# Nanobody substitutions against Gar1

The target is Gar1, an H/ACA RNA-protein complex component from Methanococcales.

Target sequence: MEKIELLHETPKGKLIGLGKNQIPIGSMVGITENKKFLRIGIIYDIFGPITRPYVKIIPDDSAKAEIALKNKYLIIKPKNNSKKSYRNKKARKN

Starting nanobody, numbered sequentially along the chain: QVQLVESGGGLVQAEGSLRLSCLVSGDVSRLLLVGWYRQAPGKQREFVARIIWDDSTKYADSVRGRFTISKDNSKKTLYLQMGSLQPEDTAVYYCRLDLSIAYWGQGTQVTVSS

The two are predicted to dock like this:
């Protein structure tokens, strides 16, 4: 499970973290708590060394940015969560 | 499937109080990030308050000191205790649960008369 270590928040509310390698721009990042994934935001930009890239994340809102910084680590959304569309369809019908 | 149902809205006089409830049903073991939002006629939906799994809270400046968010994980219920209500608090109040996507309730109307 790939983790992003958060370093700091920019003045405009973006999150800067340290990745491991090749993370796609647009990837969803979040926190797993009690086996459930909480979305924090998306990867907006990647820069610096290819083997230790800096990652710029746009959080969904300031509350999620605070939550992320408190947790200090984010994970990239596991592909398995996207396969649960049946439950999401039922939730959307409400 | 996840459903959110708000209740407790109504008509109240200025300086009055209301307590909103939001029942979360479906495949949800704990309330990880839940919150209240509101939308007045002709305005965009705005943040009111949120609470996370460790019970830490955040409030919009306009409601700080007057509103209190809380939750009961065993009942899968989110609450908003609203005090010192003013006509400017008149809105449809929505509860929200964040997982990999956001889930919203249908809303409950709060009307504060002067």
């Amino acid at each position: 499970m790939e983790k992003i270590e958060l370093l700091h928040e920019t003045p405009k509310g973006k999150l800067i973290g340290l990745g491991k390698n090749q993370i796609p721009i647009g990837s969803m990042v979040g926190i797993t708590e009690n086996k459930k994934f909480l979305r924090i935001g998306i990867i907006y930009d990647i820069f610096g060394p290819i083997t230790r890239p800096y990652v710029k994340i746009i959080p969904d809102d300031s509350a999620k940015a605070e939550i992320a910084l408190k947790n200090k680590y984010l994970i990239i959304k596991p592909k398995n969560n996207s396969k649960k569309s049946y439950r999401n369809k039922k939730a959307r019908k409400n | 499937q996840v459903q959110l149902v708000e209740s407790g809205g109504g008509l109240v006089q200025a300086e009055g109080s209301l307590r909103l409830s939001c029942l979360v049903s479906g495949d949800v073991s704990r309330l990880l990030l839940v919150g209240w939002y509101r939308q007045a006629p002709g305005k965009q939906r705005e943040f009111v308050a949120r609470i996370i799994w460790d019970d830490s809270t955040k409030y919009a400046d306009s409601v700080r000191g007057r509103f209190t968010i809380s939750k009961d994980n065993s009942k899968k219920t989110l609450y908003l205790q609203m005090g010192s209500l003013q006509p400017e608090d008149t809105a449809v109040y929505y509860c929200r649960l964040d997982l990999s996507i956001a889930y919203w309730g249908q809303g409950t109307q709060v009307t504060v008369s002067s």

All structures and binding changes here are computed predictions, not experimental observations.

1. Applied to the starting design, which is the first reference, D27G+L32P is predicted to disfavor binding. In the reference's CDR1, Asp27 only grazes target Lys36, while Leu32 rests against target Glu33 and Lys36. The variant cannot be placed reliably on the target. Glycine loosens a backbone and proline restricts it, so either might disturb the loop.

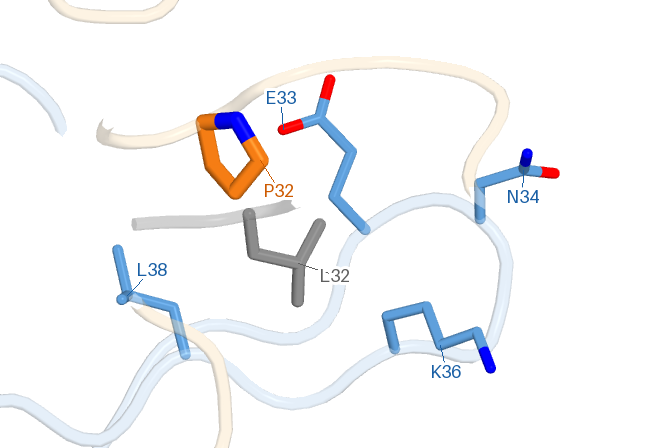
L32P beside target Glu33, Asn34, Lys36 and Leu38, with the old side chain gray, the new one orange and target residues blue. Dashes in these pictures mark polar contacts in a single prediction; the discussion ignores those that don't recur across predictions.

2. After L33Y+Y103E, the binder is expected to bind much more loosely. Binder Leu33 in CDR1 fits against Leu38 on a target strand and Lys64 and Ile67 on a target helix, whereas Tyr103 in CDR3 has no consistent partner. No dependable complex emerges. A tyrosine ring may be too bulky for the leucine's space, though an indirect effect of Glu103 is also possible.

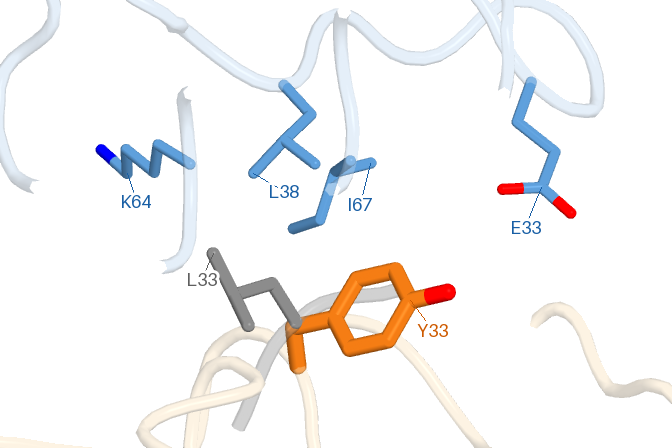
L33Y with target Glu33, Leu38, Lys64 and Ile67.

3. Swap in I52G+S100Y and the modelled result is a far weaker binder. Ile52 in CDR2 makes a hydrophobic contact with target Ile67, and Ser100 in CDR3 hydrogen-bonds backbone to backbone with target Phe37. Glycine has no side chain to cover Ile67, which is a plausible cost. The variant's position is uncertain, so the effect of Tyr100 cannot be read.

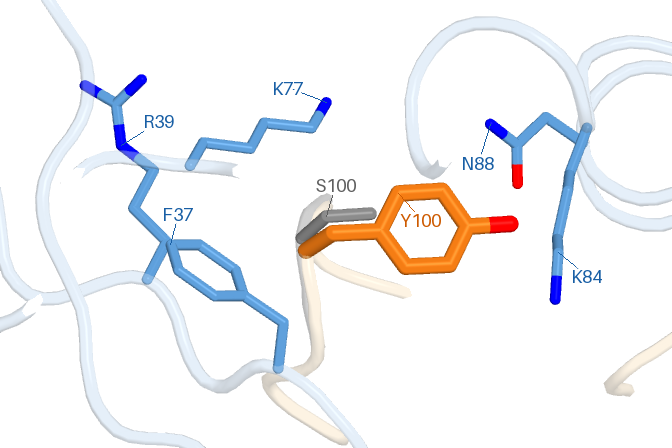
S100Y overlaid on the reference pose, near target Phe37, Arg39 and Lys77.

4. Predicted binding strength for R30K+S100P is far lower than for the reference. Binder Arg30 lies against Asn34 in a target loop, and lysine keeps its charge. Proline lacks an amide hydrogen and could disrupt the backbone pairing of binder residue 100 with target Phe37. That makes it the likelier cause, but there is no trustworthy arrangement to check.

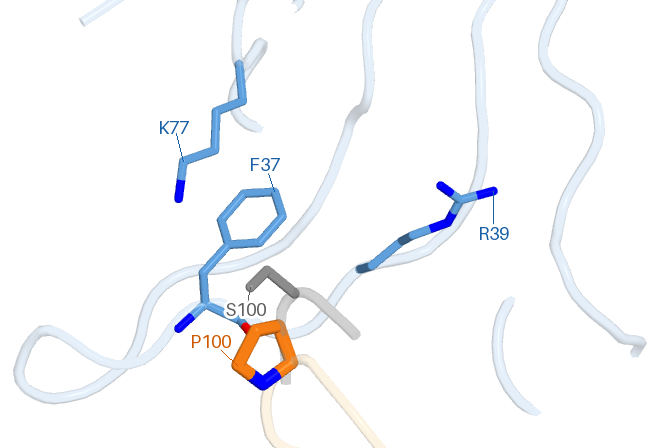
S100P with target Phe37, Arg39 and Lys77.

5. The L32M+D98G variant is computed to bind the target much worse, and its binding mode is unresolved. Methionine keeps binder position 32 hydrophobic. Glycine, however, removes the CDR3 carboxylate that forms a salt bridge with target Lys64. Binder Arg96 also lies near that lysine, so losing Asp98 may leave a repulsion between positive charges uncompensated.

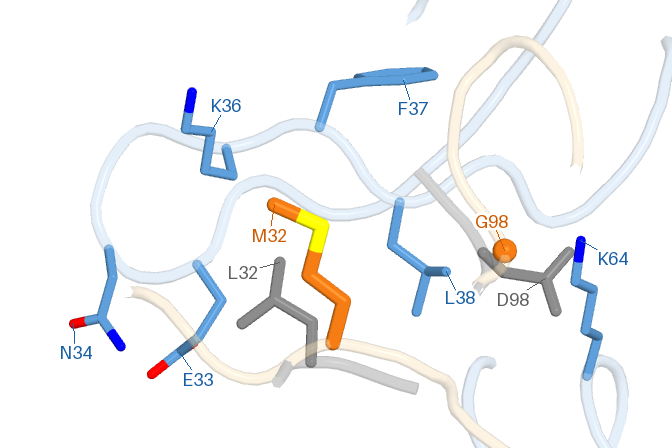
L32M+D98G overlaid on the reference pose, with target Glu33, Lys36, Leu38 and Lys64.

6. The prediction is that I52L+S56Q binds less strongly than the reference. Both CDR2 positions face the target helix, where binder Ile52 touches Ile67 and binder Ser56 hydrogen-bonds to Lys70. Leucine branches differently and glutamine reaches farther, so shape may matter here even when polarity is preserved. No clear placement of the variant is available to confirm this.

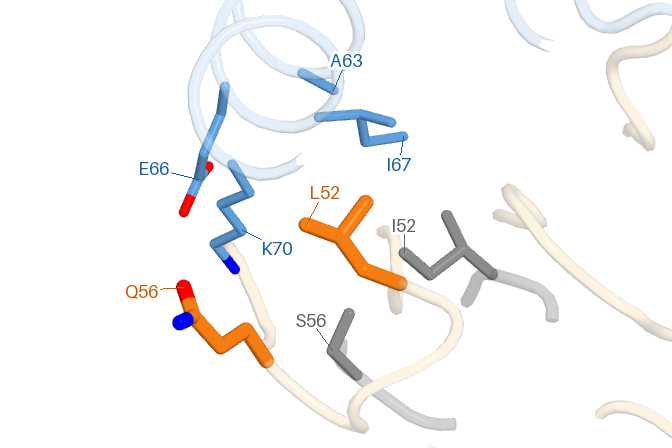
I52L+S56Q facing target Ala63, Glu66, Ile67 and Lys70.

7. Applied to the reference, D27W+S56D is expected to disfavor binding. Tryptophan replaces an acid at the fringe of the interface, near target Lys36, and aspartate replaces the hydroxyl that bonds to target Lys70. An acid beside a lysine looks attractive on paper, but the variant has no well-defined position and the cause of the loss stays open.

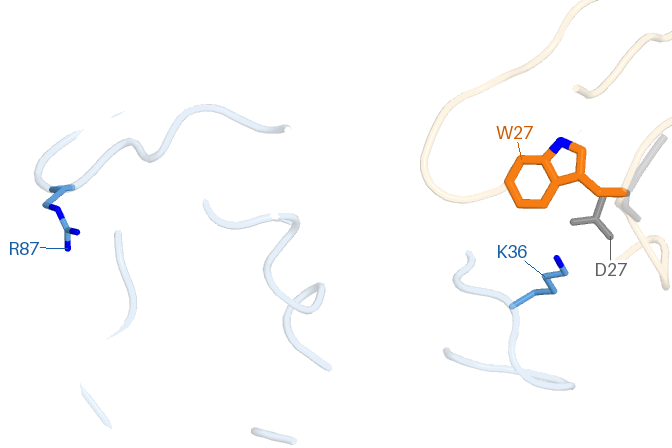
D27W near target Lys36 and Arg87.

8. After V28F+W53F, the binder is predicted to bind much tighter, and this variant becomes the reference. Binder Val28 has no stable contact, but Phe28 reaches target Lys36. Binder Trp53 spans target Ile31, Glu33, Leu38 and Ile67, while the smaller Phe53 sits against Ile67 and Lys70. The whole binder shifts, giving its Asp27 a backbone hydrogen bond with target Asn34 and bringing its Leu33 against target Ala63. Aromatic rings can lie well along the hydrocarbon part of a lysine, which may help at both sites, although their contributions cannot be separated.

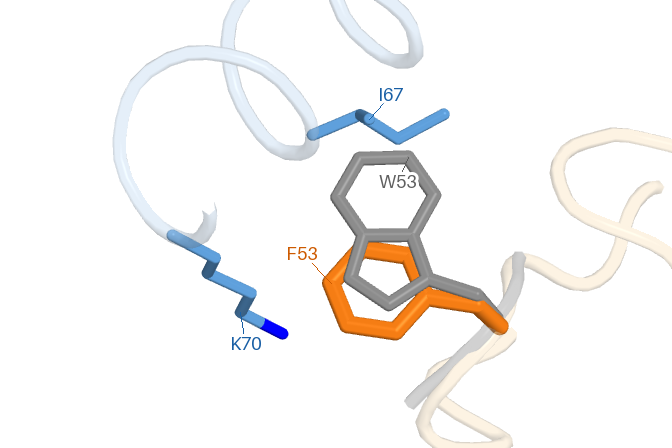
W53F with target Ile67 and Lys70, the previous binder overlaid on the new pose.

9. Swap in D54G+S56G and the predicted result is a far weaker binder. In the reference, both residues hold target Lys70, Asp54 through a salt bridge and Ser56 through a hydrogen bond. Glycines can supply neither side-chain interaction and may make CDR2 floppier. Either effect could explain why the model finds no convincing complex.

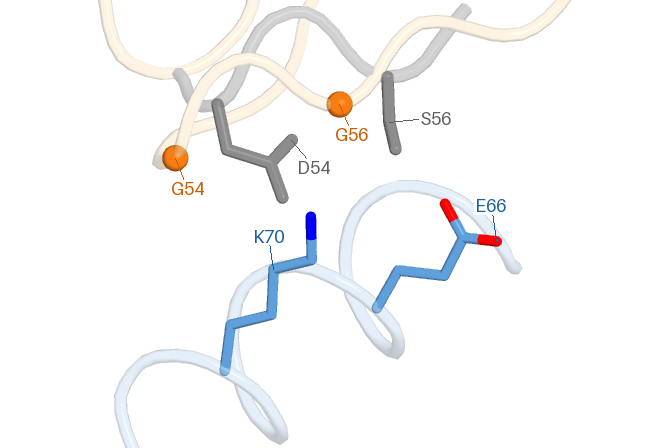
D54G+S56G near target Glu66 and Lys70.

10. Computed binding strength for R50Y+S100F is far below that of the reference. Binder Tyr50 still touches target Ala63 but lacks the salt bridge that Arg50 makes with target Glu66. Binder Phe100 keeps the backbone bond and adds side-chain contact with target Met28, Phe37 and Lys77. Elsewhere, binder Ile52 gains contact with target Lys70, and binder Asp27 loses its bond to target Asn34. The missing salt bridge may outweigh the added packing.

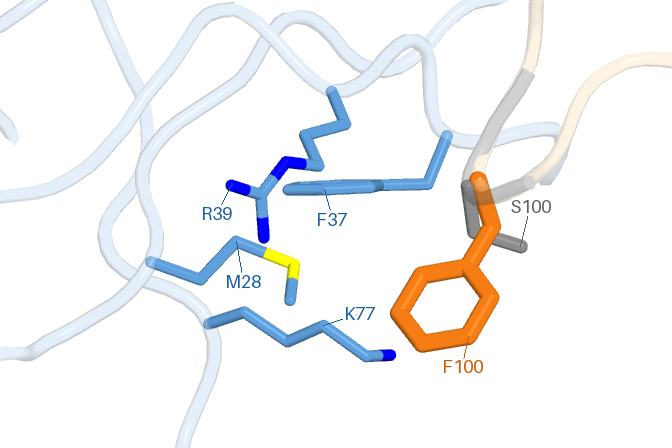
S100F with target Met28, Phe37, Arg39 and Lys77.

11. The R50T+I52V variant is predicted to bind the target much worse. Threonine is too short and uncharged to replace the salt bridge from binder Arg50 to target Glu66, and valine trims a side chain that lies against target Glu66 and Ile67. The variant's placement is unreliable, but a second large drop without Arg50 suggests that the charge pair matters.

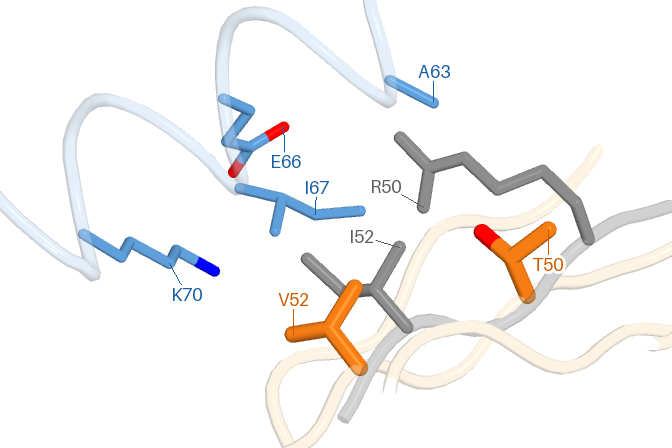
R50T+I52V facing target Ala63, Glu66, Ile67 and Lys70.

12. As modelled, F53Y+S56T appears to bind less strongly than the reference. Binder Tyr53 stays on target Ile67 but gives up the contact that Phe53 has with Lys70. Binder Thr56 only brushes target Glu66 and Lys70, without the serine's hydrogen bond. An extra hydroxyl and an extra methyl are small additions, yet together they seem to loosen the fit around Lys70.

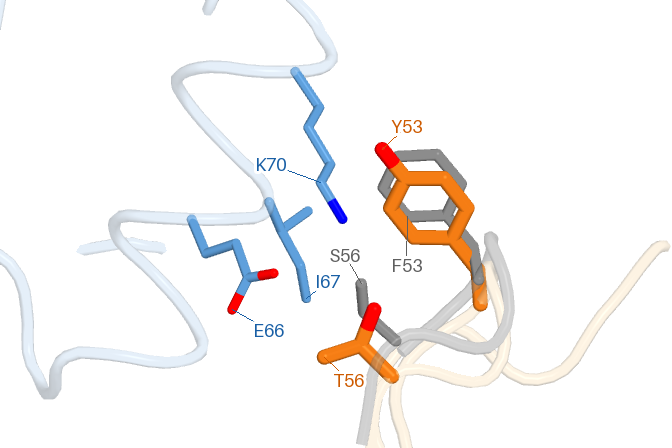
F53Y+S56T with target Glu66, Ile67 and Lys70.

13. Applied to the reference, S29P+S100I is predicted to favor binding, and it is carried forward as the new reference. Binder Ser29 skims target Glu33 and Asn34, whereas Pro29 nestles against both and may stiffen CDR1. Binder Ile100 preserves the backbone bond to target Phe37 and adds packing against Met28, Phe37 and Lys77. Phe100 reaches the same residues in variant 10, so those contacts alone do not ensure a gain. The improvement belongs to the pair, and it comes despite binder Ser56 losing its bond to target Lys70.

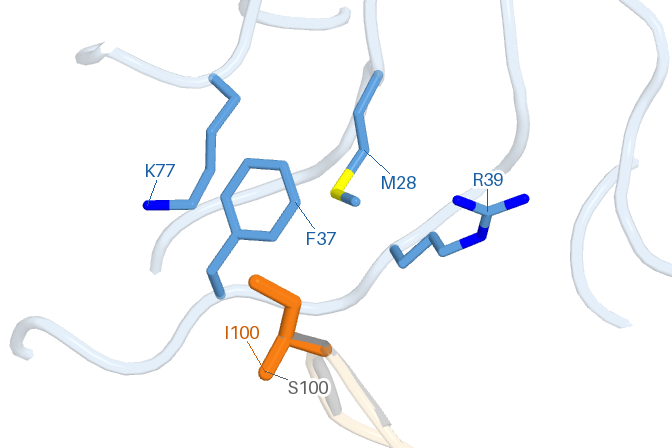
S100I with target Met28, Phe37, Arg39 and Lys77.

14. After D27Y+L32K, the binder is predicted to bind more loosely. Binder Lys32 keeps the leucine's contacts with target Glu33 and Leu38 and adds a salt bridge to Glu33. Binder Tyr27 lies against target Lys36, abandoning the hydrogen bonds between Asp27 and target Asn34. Binder Pro29 now meets Lys36 too, while binder Phe28 leaves it and binder Arg30 no longer rests on Glu33. This rearrangement of CDR1 may cost more than the new salt bridge returns.

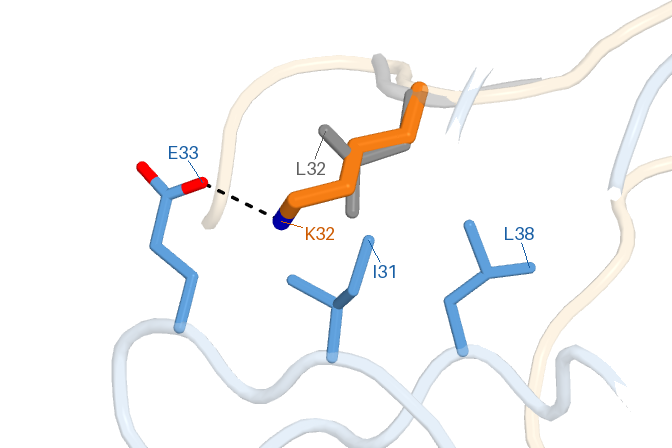
L32K with target Ile31, Glu33 and Leu38.

15. Swap in L32W+D54Q and the binder is expected to end up far weaker. Tryptophan puts a broad, rigid ring where binder Leu32 fits against target Glu33 and Leu38. Glutamine removes the charge with which binder Asp54 pairs with target Lys70. Crowding and the lost salt bridge are both plausible causes, and the predicted complex is too uncertain to distinguish them.

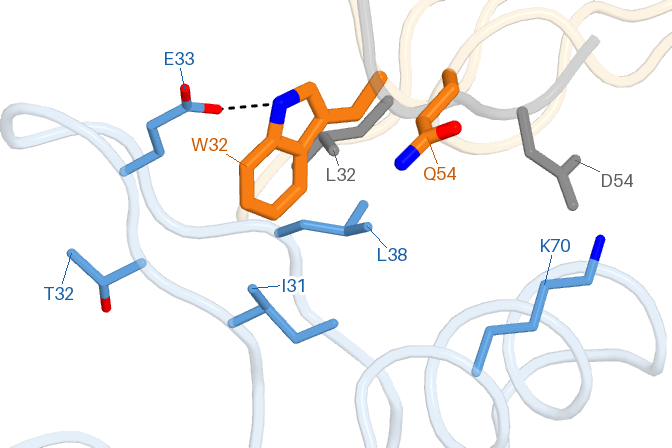
L32W+D54Q with target Ile31, Glu33, Leu38 and Lys70.

16. Modelled binding strength for F53D+D98F is far lower than for the reference, with no settled binding position. Aspartate replaces the binder ring that covers target Ile67 and Lys70, putting a charge beside a hydrophobic side chain. Phenylalanine replaces the binder acid paired with target Lys64. Each site probably receives unsuitable chemistry, and the result matches the earlier drop without Asp98.

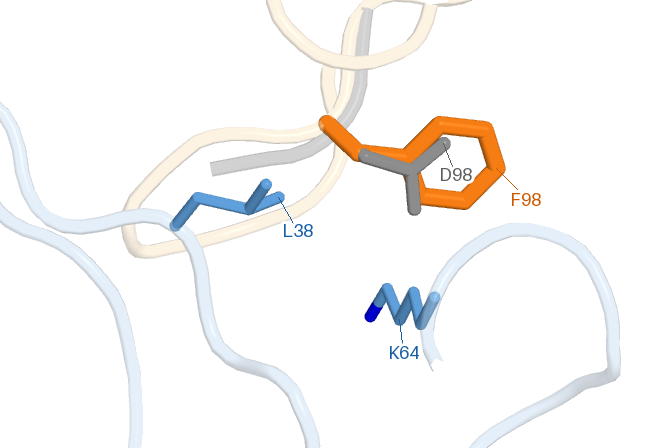
D98F overlaid on the reference pose, near target Leu38 and Lys64.

17. The F53L+S56R variant is computed to bind the target much worse. Leucine keeps binder position 53 hydrophobic but offers no flat face to target Ile67 and Lys70. Binder Ser56 hydrogen-bonds to target Glu66 in the current reference. Arginine could pair with that acid, but it is much longer and might repel target Lys70. These explanations are tentative because the variant cannot be positioned with confidence.

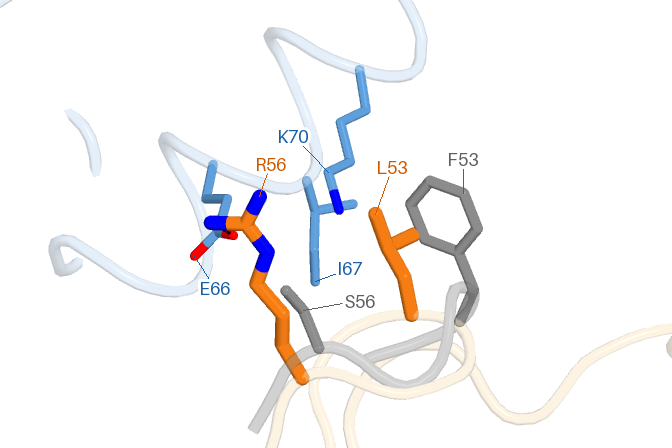
F53L+S56R with target Glu66, Ile67 and Lys70.

18. The L32R+L99A variant is predicted to bind more strongly than the reference, and both substitutions are kept. Binder Arg32 retains contact with target Leu38, forms a salt bridge with Glu33 and hydrogen-bonds to the backbone of Ile31 and Lys36. Lys32 in variant 14 lacks those backbone bonds, so arginine's forked tip may suit the site better. Binder Ala99 gives up the leucine's contact with target Phe37 but keeps the backbone bond to Arg39. Binder Asp27 loses its bonds to target Asn34, and binder Ile100 leaves target Met28. Neither substitution is tested alone.

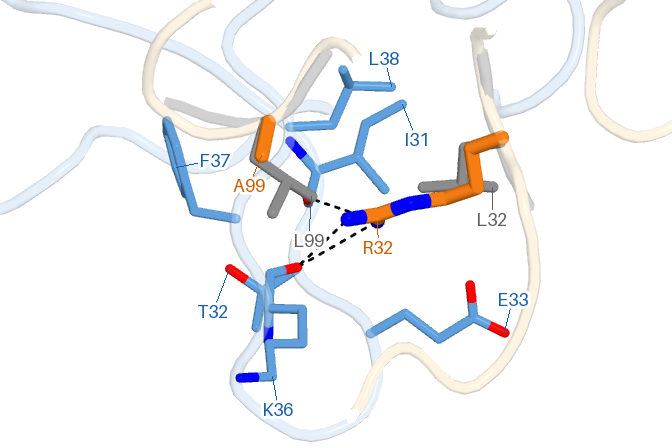
L32R+L99A with target Ile31, Glu33, Lys36, Phe37 and Leu38.

Variant 18 is the best design overall, with a confidently modelled interface and predicted binding far stronger than at the start. It carries V28F+S29P+L32R+W53F+L99A+S100I.

Final sequence: QVQLVESGGGLVQAEGSLRLSCLVSGDFPRLRLVGWYRQAPGKQREFVARIIFDDSTKYADSVRGRFTISKDNSKKTLYLQMGSLQPEDTAVYYCRLDAIIAYWGQGTQVTVSS

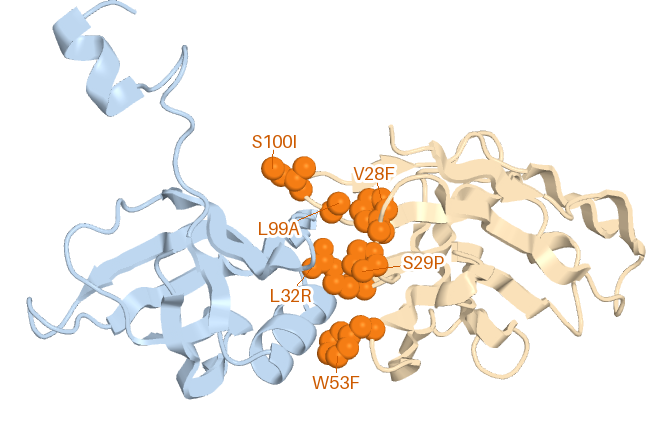
The final complex, with the target pale blue, the binder pale orange and side chains that differ from the start shown as orange spheres.

Along the target helix, the predictions favor complementary charges around a hydrophobic center. Binder Arg50 pairs with target Glu66, Asp54 with Lys70, and Asp98 with Lys64. Binder Leu33, Ile52 and Phe53 cover target Ile67, and a small serine at binder position 56 bonds to target Glu66 or Lys70.

At the target strands, the predictions favor backbone pairing from binder positions 99 and 100 to Arg39 and Phe37. Alanine suffices at 99, and isoleucine fits at 100. In CDR1, the favored combination places Phe28 against target Lys36, Pro29 against the target's Glu33 and Asn34, and Arg30 and Arg32 in salt bridges with Glu33, with Arg32 also bonding to the target backbone.

Because every variant pairs two substitutions, the cautions for single positions are inferences. The predictions argue against removing the binder's charges at 50, 54 or 98, replacing Ile52 or Ser56, or exchanging Phe53 for tyrosine, leucine or aspartate. They also discourage large rings at 27, 32 or 33, and proline at 32 or 100.